# Side-chain replacements in a minibinder against a Pedobacter sugar transporter

Target, a sugar transporter from Pedobacter: MKKTALVFVFMFFNYIAFAQLEKPITWSYQATRVNKTEAILYLKAKLDRNWHVYAQNIKSDAMRMRFTFSPSKDFILVGKTEEPQPIKKYDKTVKLDLAYFEKEVVFKQRIKLNKASTIVKTKVEFMVCNDKQCLPSDEIMLSILVK

Starting binder: DIFDELEKLLREEGASIEEIAEVIEKNGLFYSYEALLLITKFAEEVGELEKLREILKKVAERHPKNRFLKAHYEFLDEELSQ

Structure prediction before any mutation:
Amino acid sequence: MKKTALVFVFMFFNYIAFAQLEKPITWSYQATRVNKTEAILYLKAKLDRNWHVYAQNIKSDAMRMRFTFSPSKDFILVGKTEEPQPIKKYDKTVKLDLAYFEKEVVFKQRIKLNKASTIVKTKVEFMVCNDKQCLPSDEIMLSILVK
Amino acid sequence: DIFDELEKLLREEGASIEEIAEVIEKNGLFYSYEALLLITKFAEEVGELEKLREILKKVAERHPKNRFLKAHYEFLDEELSQ
């Protein structure tokens, strides 16, 4: 068998495996009202074993996590979205120290409410990798009821 | 494994970096650390990093969701622009 034909057969098997790969990250959320005018949004990412998601504040603008809250007159963001201490590791492919989370991570966003209840929407852009590969960057829209 | 075969094609069979990049792209392997390191190491050894930069620019444009590839292209472009 020619080497070109062998490479094509192997390429076909790998294509099937990639097409069936399930997403290794699950998002959930909770809002807790602190008082009449303040609430805290908890945004949780749960990762499958051996997968990680990159933190917000890393030097690779291409790989970092981003939270984008939809504007609303019903609330005001207080500060930035907070994250716990990430794991730091040097990445040989991009030659940078990168920061990421494994297993489970909870992000926290404080808001000030102008209304008794509202829906807070945020887009979360993220990238997950394991030791062998990365998945395409992805995004999810979270709609968080605060009451 | 596939990376052993790709390396043989580059080093023993005379495949160009363009041909190997095409195989990597068609198999979705530009999401793999090993694939990027293999083609980059070979391009460096044969003095073709500028050609690889142009190839990766075009591949990254075809795959805008591959932020991992974009990050690698940006590193390579920065190194070659010194």

All structures and outcomes here were predicted by computation, and none was measured.

## 1. p.Arg67Gly

Binder Arg67, in helix 5, lay against target Ala62 and Ser137. With p.Arg67Gly, predicted affinity was higher than for the starting design, and the replacement was kept. Glycine only grazed the target, while binder Tyr33 traded its hydrogen bond with target Tyr54 for one with the Asn130 backbone. The long arginine may have crowded this spot.

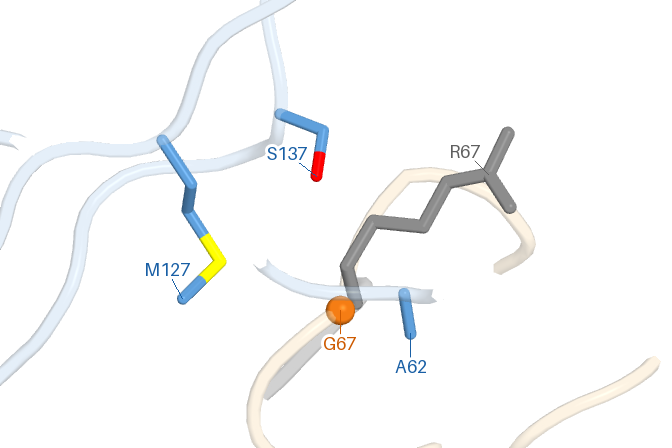
p.Arg67Gly, with the old side chain gray, the new residue orange, and target Ala62, Met127 and Ser137 blue. In every panel, a dashed line is a polar contact in that particular model; a bond that most other predictions lack is treated as absent in the text.

## 2. p.Lys65Ser and p.Ala71Phe

Binder Lys65 touched target Pro136 and made backbone hydrogen bonds to Ser137, while binder Ala71 sat against target Met63 and Val94. Carrying both replacements, the binder was predicted to bind far more weakly than the best design so far. It could not be placed reliably. Phenylalanine may have been too bulky, though neither change was tested alone.

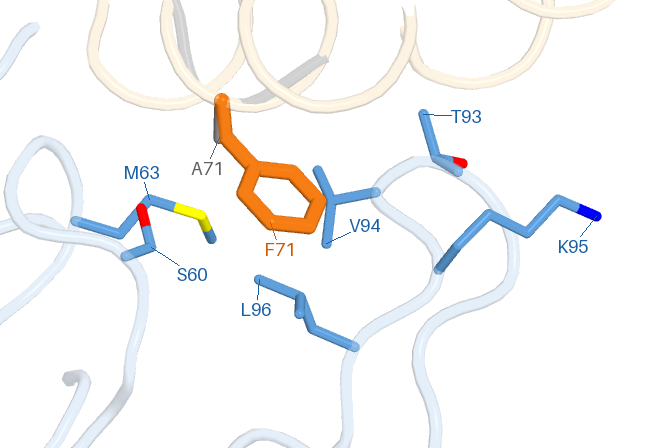
p.Ala71Phe on the earlier pose, near target Met63 and Val94.

## 3. p.Phe68Gln

Binder Phe68, in helix 5, rested on target Thr93 and Cys134. The glutamine variant was a far worse predicted binder than the best design so far. No dependable binding geometry emerged, plausibly because a polar amide suited this largely nonpolar patch poorly.

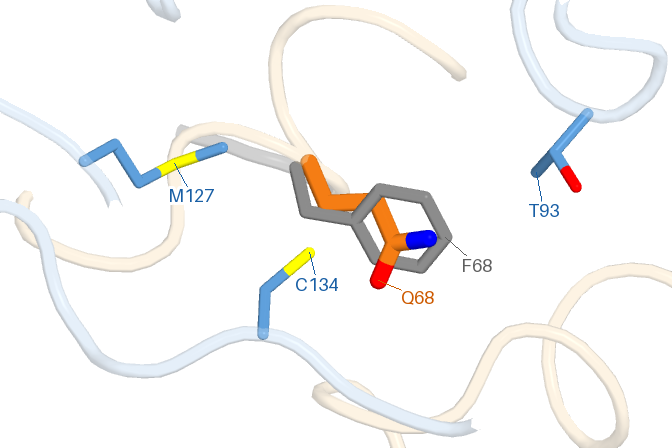
p.Phe68Gln on the earlier pose, with target Thr93, Met127 and Cys134.

## 4. p.Leu36Gln and p.His72Asn

Binder Leu36 and His72 both touched target Thr93, the histidine also hydrogen-bonding to its backbone. This variant was computed to bind far more weakly than the best design so far. Its placement was uncertain. Lost nonpolar cover around Thr93 could explain that, with either replacement responsible.

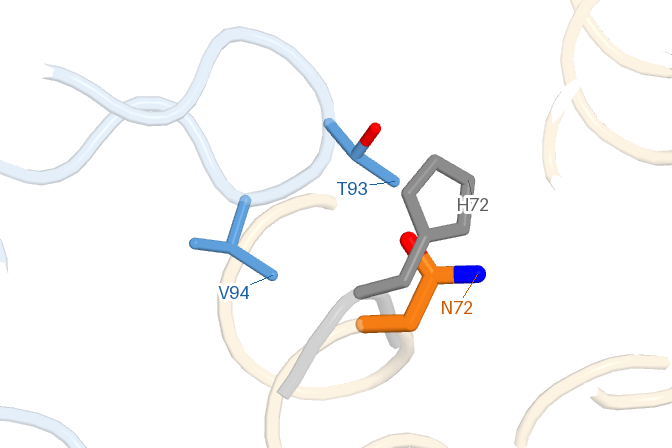
p.His72Asn on the earlier pose, beside target Thr93 and Val94.

## 5. p.His72Leu

Here binder His72, the partner of target Thr93's backbone, was replaced alone. Grafting leucine onto the best design so far improved its modelled grip, and the change was kept. Leucine only brushed target Thr93 and Val94, but the binder shifted, bringing its Phe68 against target Met63 and Asp91. That reseating may have outweighed the lost hydrogen bond.

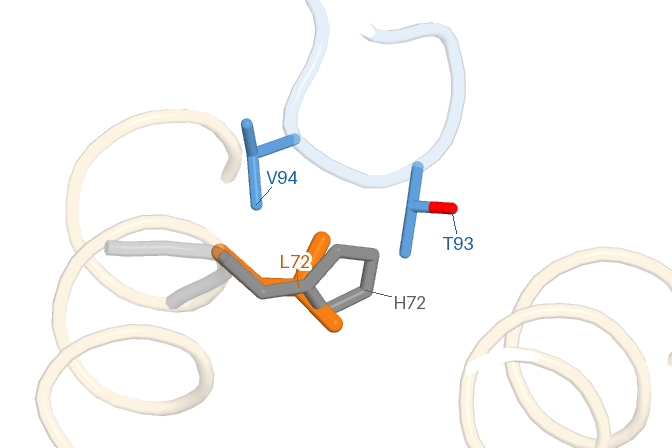
p.His72Leu near target Thr93 and Val94, with the old binder superposed on the new pose.

## 6. p.Phe75Ala

Binder Phe75, in helix 5, leaned on target Lys95. With alanine, predicted affinity was similar to that of the best design so far, so phenylalanine stayed. Alanine skimmed target Val94, and binder Glu79 formed a salt bridge with target Lys95, perhaps compensating for the ring.

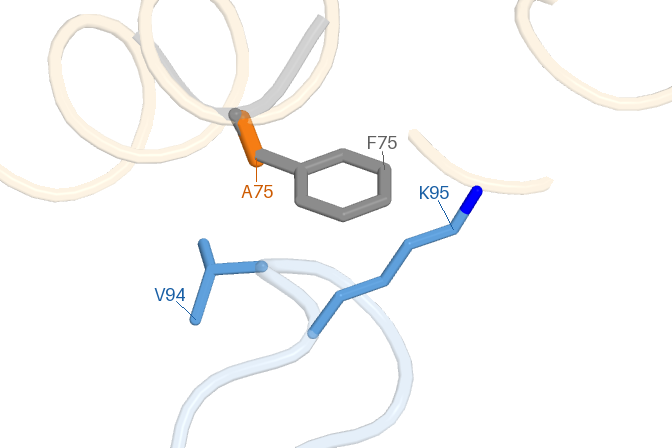
p.Phe75Ala with target Val94 and Lys95.

## 7. p.Lys26Ala

Binder Lys26, in helix 2, had no persistent target contact. Carrying alanine, the binder was impaired in predicted binding relative to the best design so far. Alanine made no lasting contact either, so the interface offered no explanation.

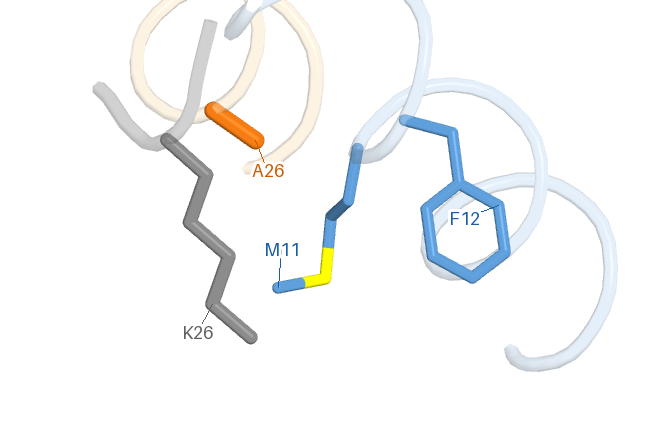
p.Lys26Ala with target Met11 and Phe12.

## 8. p.Ala71Pro

Binder Ala71 nestled against target Met63 and Val94. The proline variant was modelled as a far worse binder than the best design so far. It found no convincing placement. Proline lacks the backbone hydrogen used in helical bonding and probably distorted helix 5.

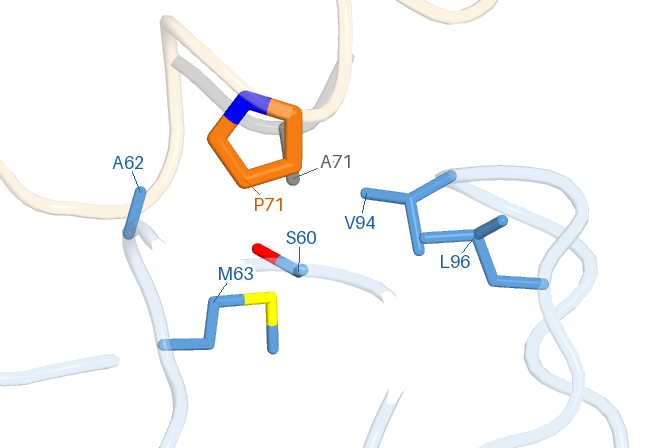
p.Ala71Pro on the earlier pose, near target Ala62, Met63 and Val94.

## 9. p.Ala15Leu and p.Leu37Glu

Binder Ala15, in a loop, lacked a regular target partner, while Leu37 in helix 3 touched target Thr93. This variant was predicted to bind more weakly than the best design so far. The new leucine reached target Lys2, and the glutamate hydrogen-bonded to target Thr93. These added contacts did not explain the loss.

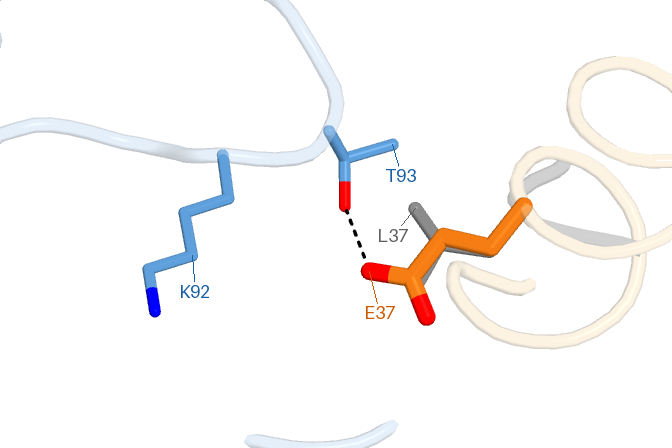
p.Leu37Glu with target Lys92 and Thr93.

## 10. p.Lys26Tyr

Binder Lys26 still lay outside the interface. Putting tyrosine there loosened the computed grip of the best design so far, although the ring reached target Val7 and Met11. Since alanine also lost ground, lysine's charge or its role within the binder may have mattered.

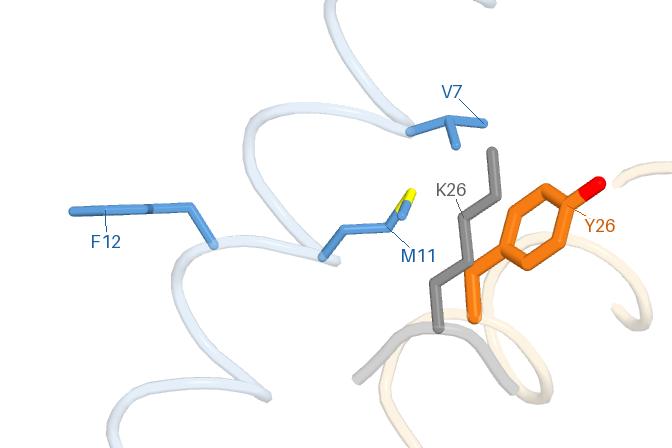
p.Lys26Tyr with target Val7, Met11 and Phe12.

## 11. p.Phe68Leu

Binder Phe68 now touched target Met63, Asp91, Thr93, Val94, Met127 and Cys134. With leucine, predicted affinity was higher than for the best design so far, and the replacement was carried forward. Leucine retained only Cys134, but binder Tyr33 switched its hydrogen bond back to target Tyr54 and settled against Thr93 and Gln133. A smaller nonpolar neighbour may have let the tyrosine seat better.

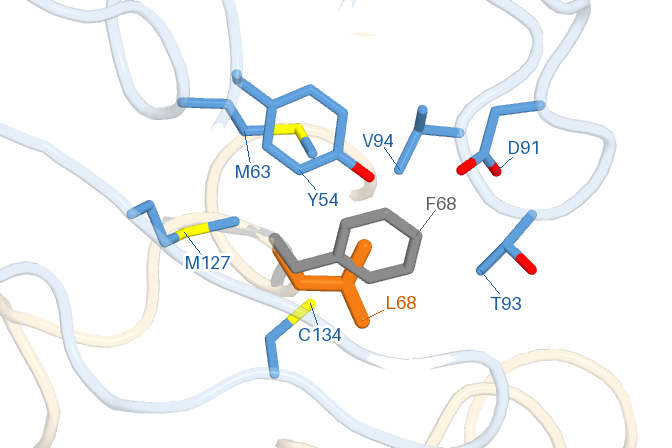
p.Phe68Leu among target Tyr54, Met63, Thr93 and Cys134.

## 12. p.Tyr33Glu

Binder Tyr33, in helix 3, hydrogen-bonded to target Tyr54, paired backbones with Lys132, and touched Thr93 and the Asp131–Cys134 stretch. Carrying glutamate, the binder was severely impaired in predicted binding relative to the best design so far. Glutamate hydrogen-bonded to target Thr93 but lost the other contacts and sat near target Asp91. Charge repulsion probably compounded the loss of the ring.

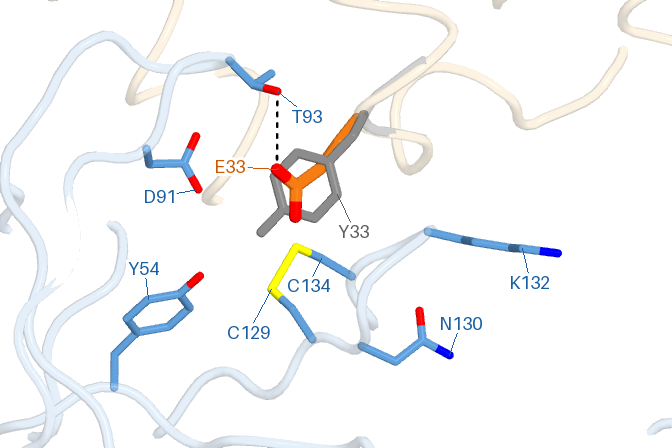
p.Tyr33Glu with target Tyr54, Asp91, Thr93 and Lys132.

## 13. p.Tyr31Leu

Binder loop residue Tyr31 paired backbones with target Cys134 and lay over Leu135 and Pro136. The leucine variant was a far worse predicted binder than the best design so far, and its position was unresolved. Leucine can make the same backbone bond, so the ring probably mattered, as aromatics stack well on proline.

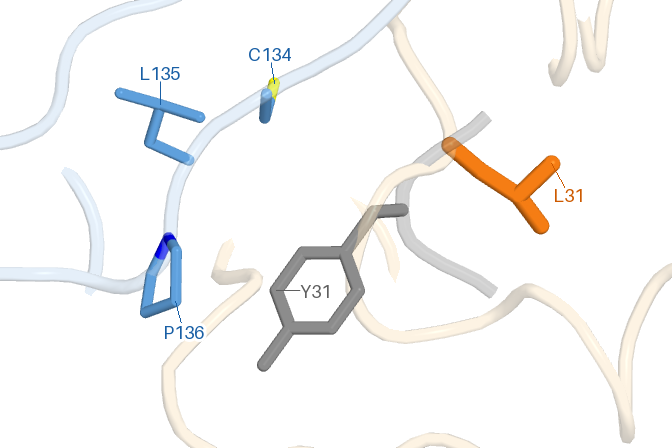
p.Tyr31Leu on the earlier pose, with target Cys134, Leu135 and Pro136.

## 14. p.Tyr31Met and p.Leu68Gly

Binder Tyr31 ran along target Cys134–Pro136, and binder Leu68 also met Cys134. This variant was computed to bind far more weakly than the best design so far. No trustworthy complex emerged. Losing the ring, putting flexible glycine in helix 5, or both could have been responsible.

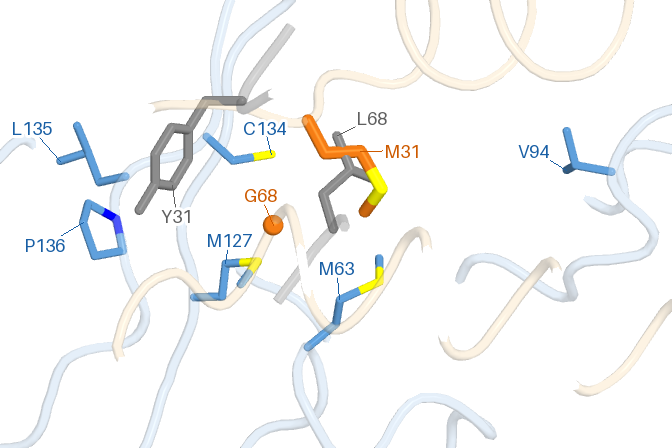
p.Tyr31Met and p.Leu68Gly with target Met63, Cys134 and Pro136.

## 15. p.Ser32Phe

Binder Ser32, in a loop, only grazed target Lys132 and Gln133. Grafting phenylalanine onto the best design so far improved its predicted grip, and the replacement was retained. The ring lay against target Gln133, probably covering surface that serine had left exposed.

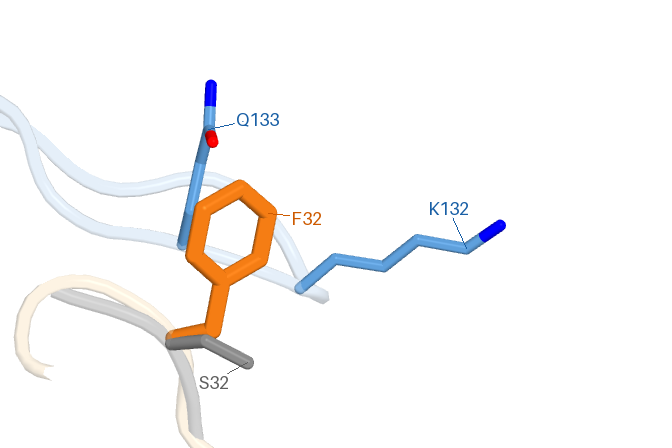
p.Ser32Phe with target Lys132 and Gln133.

## 16. p.Leu37Asp and p.Lys70Ile

Binder Leu37 touched target Lys92 and Thr93, and binder Lys70 touched target Ala62. With both replacements, predicted affinity was higher than for the best design so far, and both were kept. Aspartate hydrogen-bonded to Thr93, while isoleucine gave Ala62 an uncharged, nonpolar partner. Either could have helped, though glutamate had also bonded to Thr93 in a variant that lost ground.

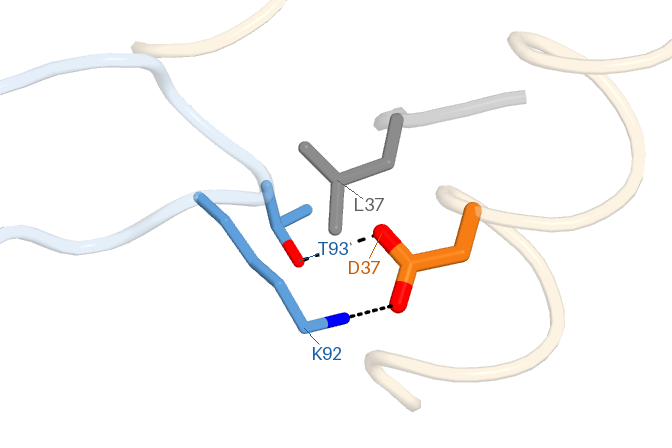
p.Leu37Asp with target Lys92 and Thr93.

## 17. p.Val23Ile

Binder Val23, in helix 2, made no sustained target contact. The isoleucine variant was predicted to be about as good a binder as the best design so far and was not adopted. Its extra methylene gained no lasting contact.

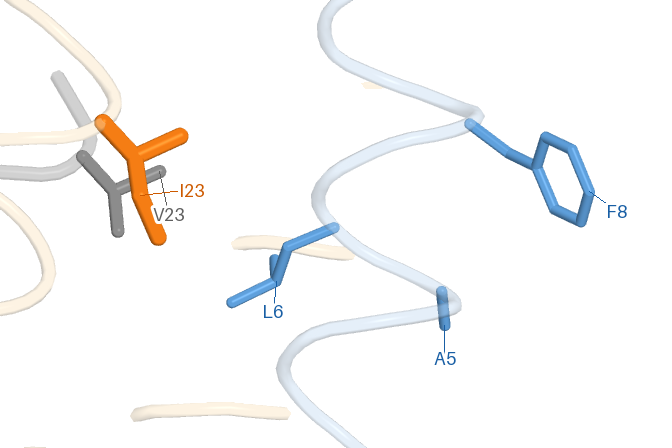
p.Val23Ile with target Ala5, Leu6 and Phe8.

## 18. p.Gly28Ile

Binder Gly28 sat in a loop clear of the target. Introducing isoleucine greatly loosened the modelled grip of the best design so far. Isoleucine also stayed clear, but the binder shifted and its Tyr33 lost contact with target Asp131. The loop may have needed a backbone conformation that glycine adopts easily.

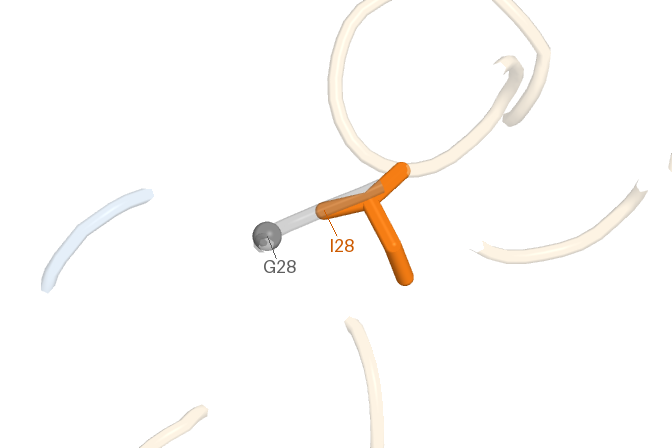
p.Gly28Ile, with the old binder superposed on the new pose and no target residue near enough to draw.

## 19. p.Leu68Phe and p.Phe75Tyr

Binder Leu68 touched target Val94 and Cys134, and binder Phe75 touched target Lys95. This variant was expected to bind about as strongly as the best design so far, which stayed unchanged. Tyrosine kept the Lys95 contact and phenylalanine regained its broad footprint, while binder Tyr33 left target Thr93 and bonded to the Asn130 backbone. Gains and losses may have cancelled, but the replacements were not separated here.

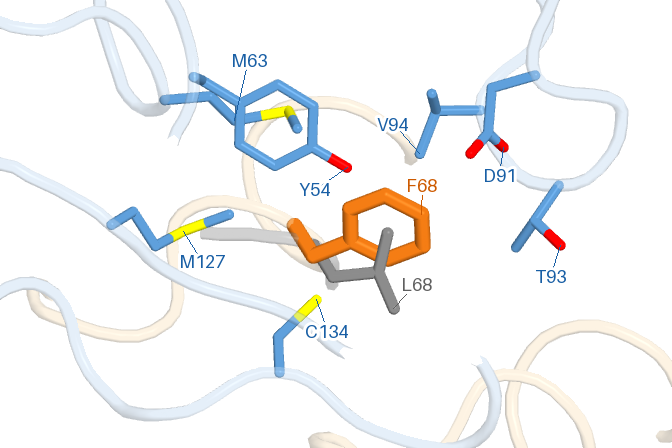
p.Leu68Phe among target Tyr54, Met63, Val94 and Cys134.

## The best design and what the target wants

Variant 16 was the best overall, with a confidently modelled interface and far better predicted binding than the start. It carried p.Ser32Phe, p.Leu37Asp, p.Arg67Gly, p.Phe68Leu, p.Lys70Ile and p.His72Leu.

Final binder: DIFDELEKLLREEGASIEEIAEVIEKNGLFYFYEALDLITKFAEEVGELEKLREILKKVAERHPKNGLLIALYEFLDEELSQ

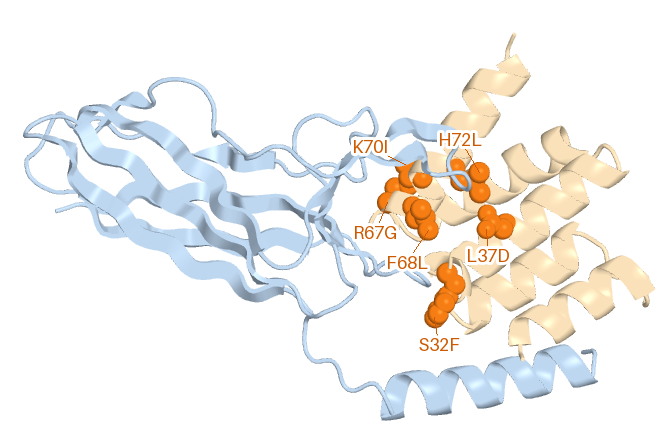
The final complex, with the target pale blue, the binder pale orange and side chains that differ from the start as orange spheres.

The predictions favored an aromatic run of binder Tyr31, Phe32 and Tyr33 along the target's Asp131–Pro136 loop. Backbone hydrogen bonds from binder positions 31, 33 and 65 held target Cys134, Lys132 and Ser137, respectively. Binder Leu36 and Asp37 gave target Thr93 nonpolar cover and a hydrogen bond, though neither position was tested alone.

In binder helix 5, the predictions favored compact or nonpolar residues: glycine at 67, leucine at 68 and 72, alanine at 71 against target Met63 and Val94, and possibly isoleucine at 70. Position 75 was tolerant.

They disfavored losing the ring at binder position 31, an acid at 33, a polar amide at 68, and proline or perhaps bulk at 71. Binder Lys26 and Gly28 were best left alone despite lying outside the interface.